Shaping a nanobody against a hemerythrin-like protein

A phenylalanine lay among tyrosines, methionines and acidic side chains on a helical face of the target, a hemerythrin-like domain-containing protein from Acidobacteriota. That face was the site for a nanobody, which was altered variant by variant. All the structures and outcomes here came from a model's predictions, and none was checked in the laboratory.

The target, possibly one domain of a larger protein: MEFVEWTEKYTVGNPLIDAYHHIFFQMVTEFRRAMAEEQPPPMEDRIEFLVDYTLMHFDSEERWMAKVGYPDLEAHKEVHQNFRERMKELQRRYKHEPGSVTAEEVLYLVQDWFGHHILGTDMEFKGYGNPG

The starting nanobody: QVQLQESGGGLVQPGGSLRLSCAASGDFSSIKLVGWYRQAPGHQRELVAVKIGRYLEYYTESVKGRFTISRDNARKMVYLQMNSLKPEDTAVYYCNAESFSRGGDYSSSYEYWGQGTQVTVSS

Predicted starting complex, target first:
Amino acid sequence: MEFVEWTEKYTVGNPLIDAYHHIFFQMVTEFRRAMAEEQPPPMEDRIEFLVDYTLMHFDSEERWMAKVGYPDLEAHKEVHQNFRERMKELQRRYKHEPGSVTAEEVLYLVQDWFGHHILGTDMEFKGYGNPG
Amino acid sequence: QVQLQESGGGLVQPGGSLRLSCAASGDFSSIKLVGWYRQAPGHQRELVAVKIGRYLEYYTESVKGRFTISRDNARKMVYLQMNSLKPEDTAVYYCNAESFSRGGDYSSSYEYWGQGTQVTVSS
């Protein structure tokens, strides 16, 4: 999978959610850069940070959807929950058997899934709750 | 439980500088993300800068290279140093923080906002 940088096509129109999406892409960029260094930082710290950040982002997004009364909130929560479980499993696997998890696998899982989520599921609420 | 209080806004000439401060009270140690947003009259609130732990600082393109976000955990402060200010930087600036904790299989995050401080850049 090729590396992707933030562009305006990922904008859903909610400033807070767009901020989280911006930060997520920059986080992926920084992870890729760090892993290419001559002495890369320990991967366990990066995985823990990525998991925490993903969970924080999903909670913030769900709070916003609840606040504005988004009708498909529960379906969106299920999509988030499936990925939460995958991220927690990745973290457990790394802790139990670190050699079974590569930086490329982590990048592929997160970048591919999250890009698809933004362009698909999150775009369904683009423009919702705008002032009338 | 975190409360945020901004200060340091004011009137400044183009090319000038201001340093915004945000004092946190309560459980600052639970804060994982700090940030600054701004809202000009007739515009939506927009992201200016965020800082997440030790790894990431992000700046919106229009302020990149001019603004610096920082965090002082000992003093429970968040700062925004604004240099080379332009009239288009005129807005109400809001301090933002997000806490996060995990307890076993449960996680929770909470979002906190300050009341805002006015920055006006005019000749």

Residues are numbered sequentially along each chain, without an antibody numbering scheme. Every change was in the binder, and each variant was built on, and compared with, the best design so far.

1. The first variant was Y55W/S109T. Binder Y55, in CDR2, only grazed target D45 and R46, while S109, in CDR3, hydrogen-bonded to target R63. The variant ranked better, and both changes were kept. W55 lay against target F31, P41, D45 and R46, and T109 met target M56 and hydrogen-bonded to D59. The broad indole plausibly covered surface that tyrosine had hardly reached, though either change could have supplied the gain.

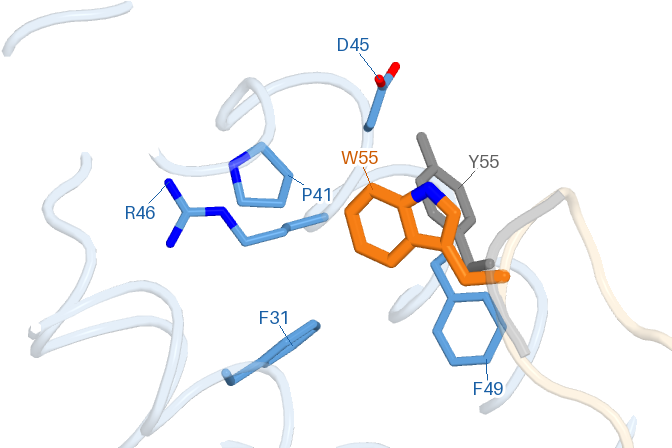
Y55W beside target F31, P41, D45, R46 and F49, with the old side chain gray, the new one orange and target residues blue. In every panel, a dashed line is a polar contact in that particular model; only those that persist from model to model count as bonds in the text.

2. Next came I52L/L56I/Y106D/E111I. In CDR2, I52 touched target Y20, I23 and F49, and L56 touched target I23, Q26, M27 and F49. In CDR3, Y106 rested on target L55 and E111 formed a salt bridge with target R63. Predicted binding was essentially unchanged, and the variant was set aside. L52 now met target M27, F49 and Y53, and I56 met Q26, M27 and E30, while binder D106 and I111 made little contact. The CDR2 swaps preserved hydrophobic character and may have been neutral, but gains and losses could also have cancelled.

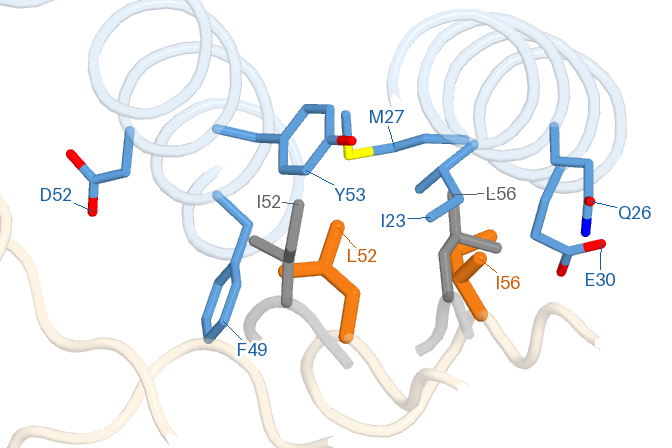
L56I and I52L near target I23, Q26, M27, E30, F49, D52 and Y53.

3. V50I/F100W enlarged two side chains. Binder V50, in CDR2, brushed target L16, A19 and I23, and F100, in CDR3, sat against target D52, L55 and M56. The model judged this variant less likely to bind. I50 packed against target I23, but W100 held only D52 and M56, and several contacts elsewhere disappeared. The extra bulk may have disturbed the fit, though neither change was tried alone.

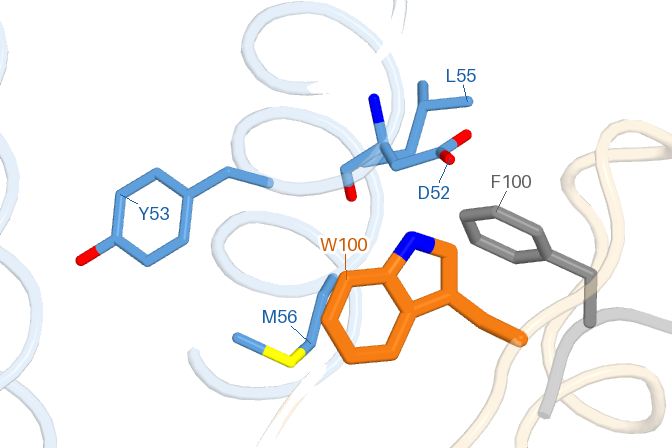
F100W beside target D52, Y53, L55 and M56.

4. In I52P/W55F/S99T/T109V, binder I52 started out against target Y20, I23 and F49, and W55 against target F31, P41, D45 and R46. In CDR3, S99 had no stable partner, and T109 touched target M56 and hydrogen-bonded to D59. This combination ranked worse. The binder shifted, leaving P52 with only target F49 and F55 with only target D45. V109 stayed on target M56 and D59, and T99 remained free. Thinner CDR2 packing was a likely cause, although the changes could not be separated.

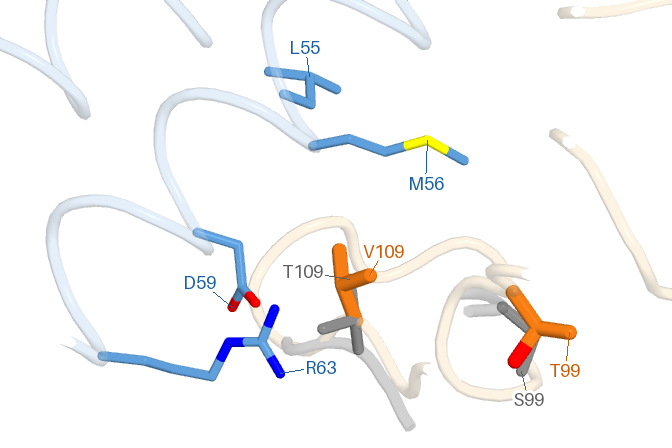
T109V and S99T, shown with target L55, M56, D59 and R63.

5. L33M/E98K/S99D/Y106G involved CDR1 and CDR3. Binder L33 touched target Y20, S99 had no lasting contact, and Y106 touched target L55. Binder E98 lay on target M56 and paired with R63, but also sat near the like-charged D59. Predicted affinity rose, and all four changes were carried forward. The binder settled in a new position, with M33 on target Y53, K98 on target M56 and framework Y37 hydrogen-bonding to target Y20. D99 and G106 had no steady partners. Relief of the repulsion from target D59 may have helped, but the improvement belonged to the set as a whole.

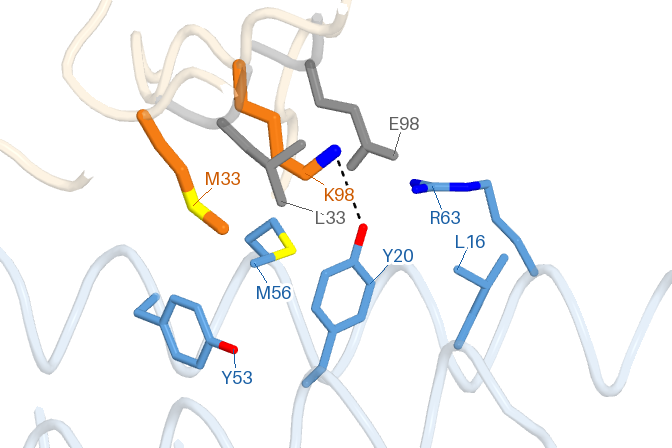
E98K and L33M with target L16, Y20, Y53, M56 and R63.

6. T109S restored the original serine where threonine had been touching target M56. The ranking hardly moved, and threonine stayed. S109 made no lasting contact, and a salt bridge from binder R102 to target D52 also vanished. In this arrangement, neither interaction seemed to contribute much.

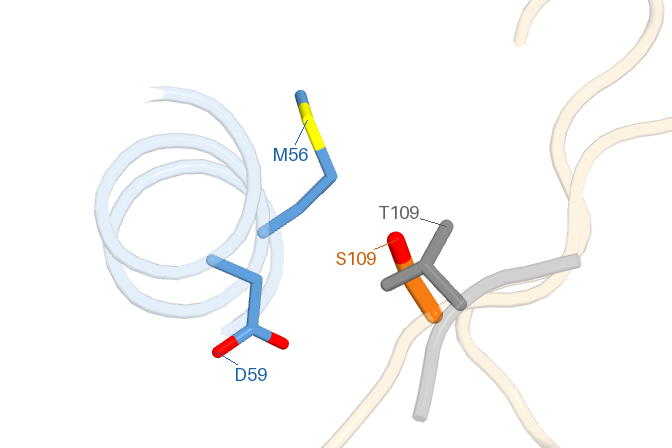
T109S near target M56 and D59.

7. K32L/L56P/E57R/R102M spanned all three loops. Binder K32 rested on target F49, L56 covered target Q26 and M27, and E57 just reached Q26. Binder R102 touched target L55 and held D52 through a salt bridge and a hydrogen bond. Predicted affinity fell sharply. L32 kept target F49 and R57 made a backbone hydrogen bond to target Q26, but M102 lost its hold and P56 met only target E30. Proline, which constrains the backbone and offers little reach, was one suspect among the four changes.

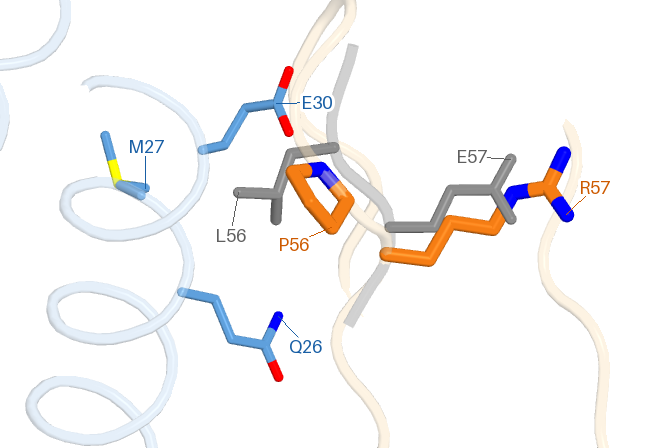
L56P and E57R beside target Q26, M27 and E30.

8. Before M33L/F100D, binder M33 leaned on target Y53, and F100 nestled among target F49, D52, Y53 and M56. The variant ranked far worse. L33 barely reached target M56, and D100 brought its negative charge close to target D52 without replacing the ring's packing. A carboxylate in a largely hydrophobic spot, beside another carboxylate, was probably costly, though M33L may have shared the blame.

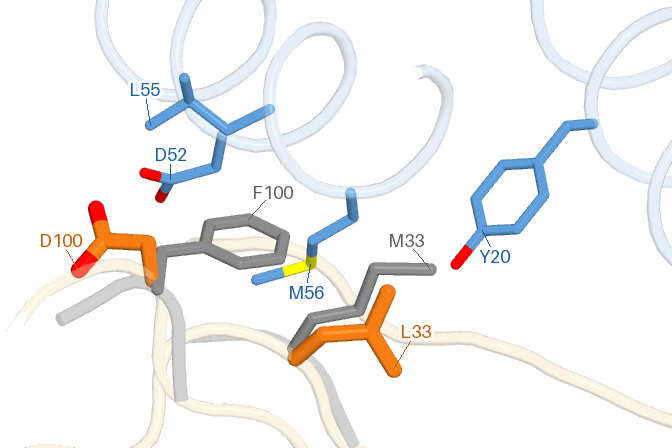
F100D and M33L with target Y20, D52, L55 and M56, the old binder laid onto the new pose.

9. R54D reversed the charge of a CDR2 residue that had no steady contact with the target. Predicted binding was greatly improved, and this became the best design so far. D54 had no steady contact either, and the salt bridge from binder R102 to target D52 was lost, so the contacts did not explain the result. A longer-range attraction to target R46, or an effect on the loop's shape, was possible but unproven.

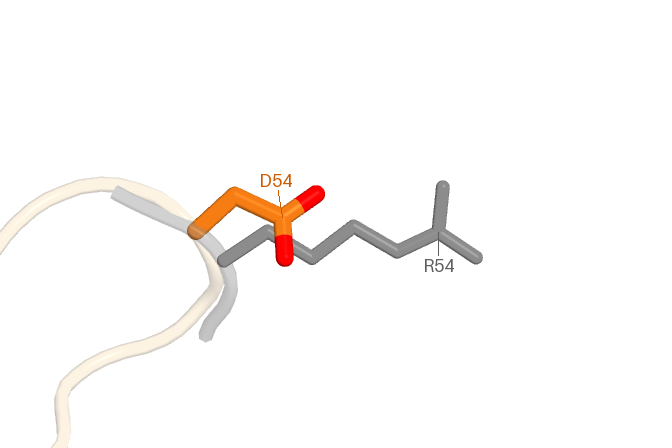
R54D, with no target residue close enough to be drawn.

10. F100H put a smaller, polar ring in place of the one touching target F49, D52, Y53 and M56. By the model, binding became less likely. H100 gained a hydrogen bond to target D52 but lost Y53, and binder K98 no longer hydrogen-bonded to target Y20. The new bond apparently did not make up for poorer hydrophobic packing.

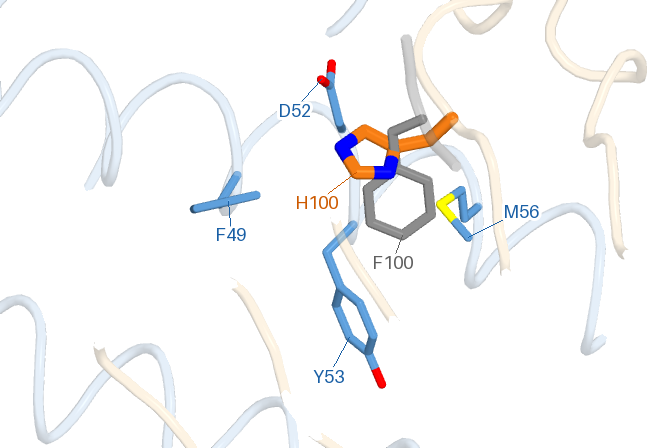
F100H among target F49, D52, Y53 and M56.

11. Y58D replaced a CDR2 ring that spread across target A19, H22, I23 and Q26. The variant ranked about level, and tyrosine was retained. D58 hydrogen-bonded to target H22 and still touched I23, while framework L47 lost target L16 and Y20. The polar bond may have offset the lost packing, which suggested that this position did not require a ring.

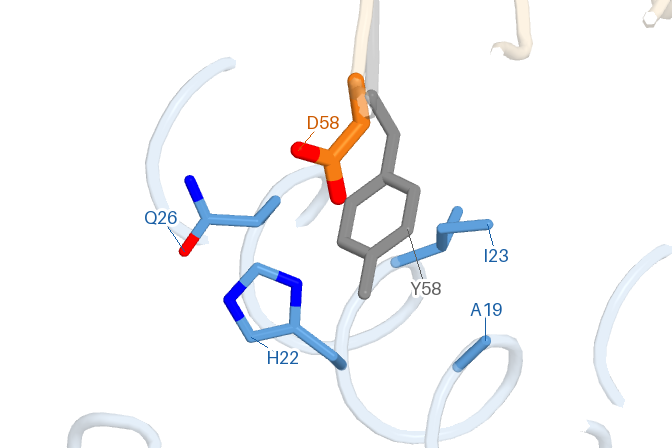
Y58D beside target A19, H22, I23 and Q26.

12. F100I offered a branched aliphatic side chain where phenylalanine met target F49, D52, Y53 and M56. Predicted affinity held steady, and the change was not adopted. I100 touched the same target residues as the ring had. Set beside the histidine result, this suggested that a well-fitting hydrophobic side chain mattered more here than aromaticity.

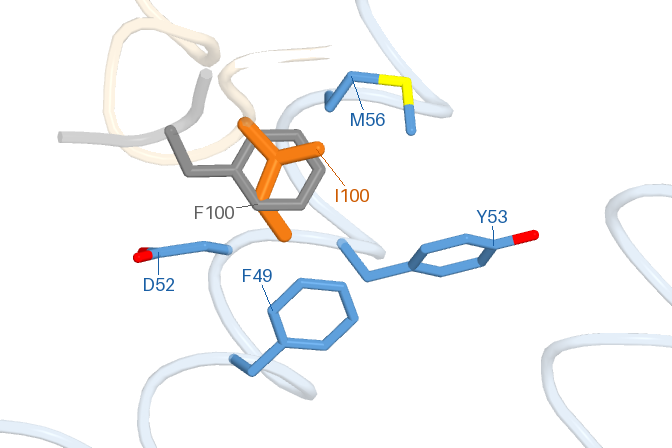
F100I among target F49, D52, Y53 and M56.

13. K32L/Y58R/F100L/T109G altered four contacting positions. Binder K32 lay on target F49, Y58 on target A19, H22, I23 and Q26, F100 on target F49, D52, Y53 and M56, and T109 on target M56. The variant was much less likely to bind, by the model. It could not be placed on the target with confidence, so there were no reliable new contacts to explain the drop, and no single change could be blamed.

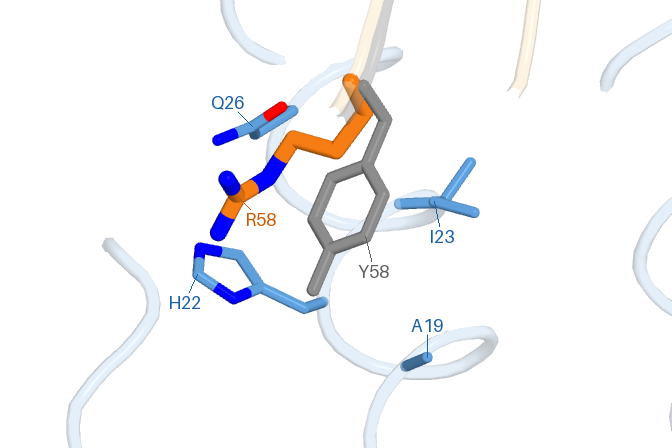
Y58R with target A19, H22, I23 and Q26, the variant laid onto the earlier design's pose.

14. In L56P/S108T, the binder's leucine had been covering target Q26 and M27, whereas S108, in CDR3, had no stable partner. Predicted binding was sharply reduced. P56 again met only target E30, and T108 stayed free. Binder W55 picked up target M27 and E30, but framework Y37 and L47 both lost target L16. Both variants carrying L56P had now fallen steeply, which pointed to proline disrupting CDR2, although it was never tested alone.

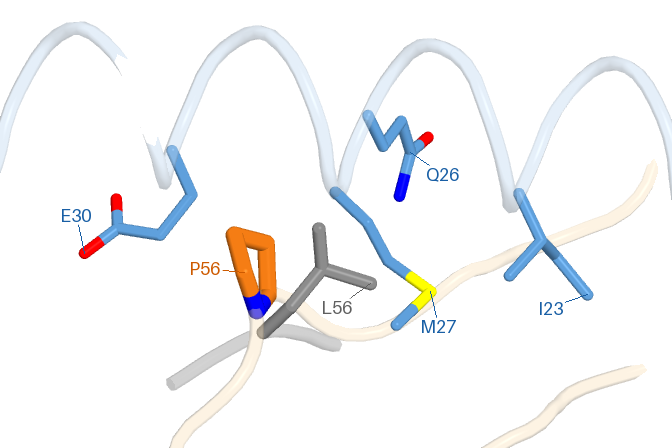
L56P near target I23, Q26, M27 and E30.

15. I52W introduced a large ring where the binder's isoleucine fitted against target M27 and F49. It ranked far worse. W52 kept target F49 and hydrogen-bonded to D45, but lost M27, and nearby binder W55 came away from target F31 and D45. The indole was probably too bulky for this space and displaced its neighbor.

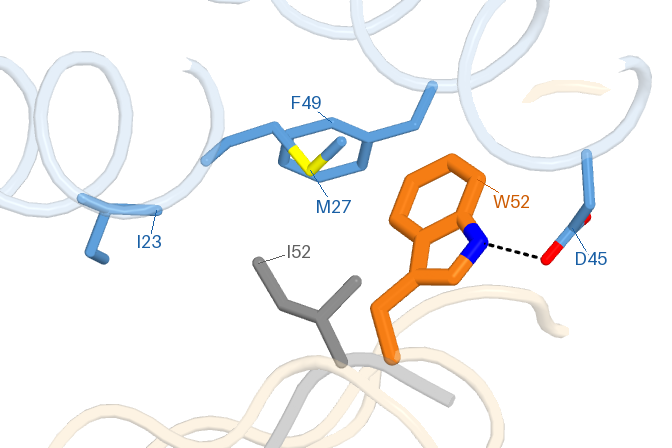
I52W beside target I23, M27, D45 and F49.

The best design overall came from variant 9 and carried L33M/R54D/Y55W/E98K/S99D/Y106G/S109T. It ranked far better than the starting nanobody, and its interface was predicted with confidence.

The final nanobody: QVQLQESGGGLVQPGGSLRLSCAASGDFSSIKMVGWYRQAPGHQRELVAVKIGDWLEYYTESVKGRFTISRDNARKMVYLQMNSLKPEDTAVYYCNAKDFSRGGDGSSTYEYWGQGTQVTVSS

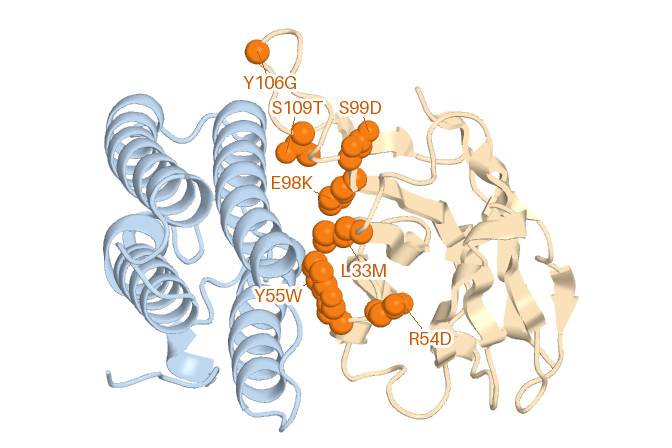
The whole final complex, with the target pale blue, the binder pale orange and the side chains that differ from the start as orange spheres.

So what did this target want? The predictions favored hydrophobic packing around target F49, which binder K32, M33, I52, W55 and F100 all touched. Binder position 52 suited a medium aliphatic side chain, and position 100 suited phenylalanine or isoleucine. Tryptophan at 55 reached target F31, and leucine at 56 covered target Q26 and M27. Along the neighboring stretch, binder Y37, L47 and K98 gathered around target Y20, while V50 and Y58 met target I23. Aspartate was tolerated at binder position 58, as was serine at 109, and aspartate was strongly preferred to arginine at 54 despite making no steady contact.

The predictions argued against tryptophan at binder position 52 and histidine at 100. Less certainly, because other changes came with them, they also disfavored proline at 52 or 56 and aspartate or tryptophan at 100. Around target F49, a new hydrogen bond did not make up for lost hydrophobic fit.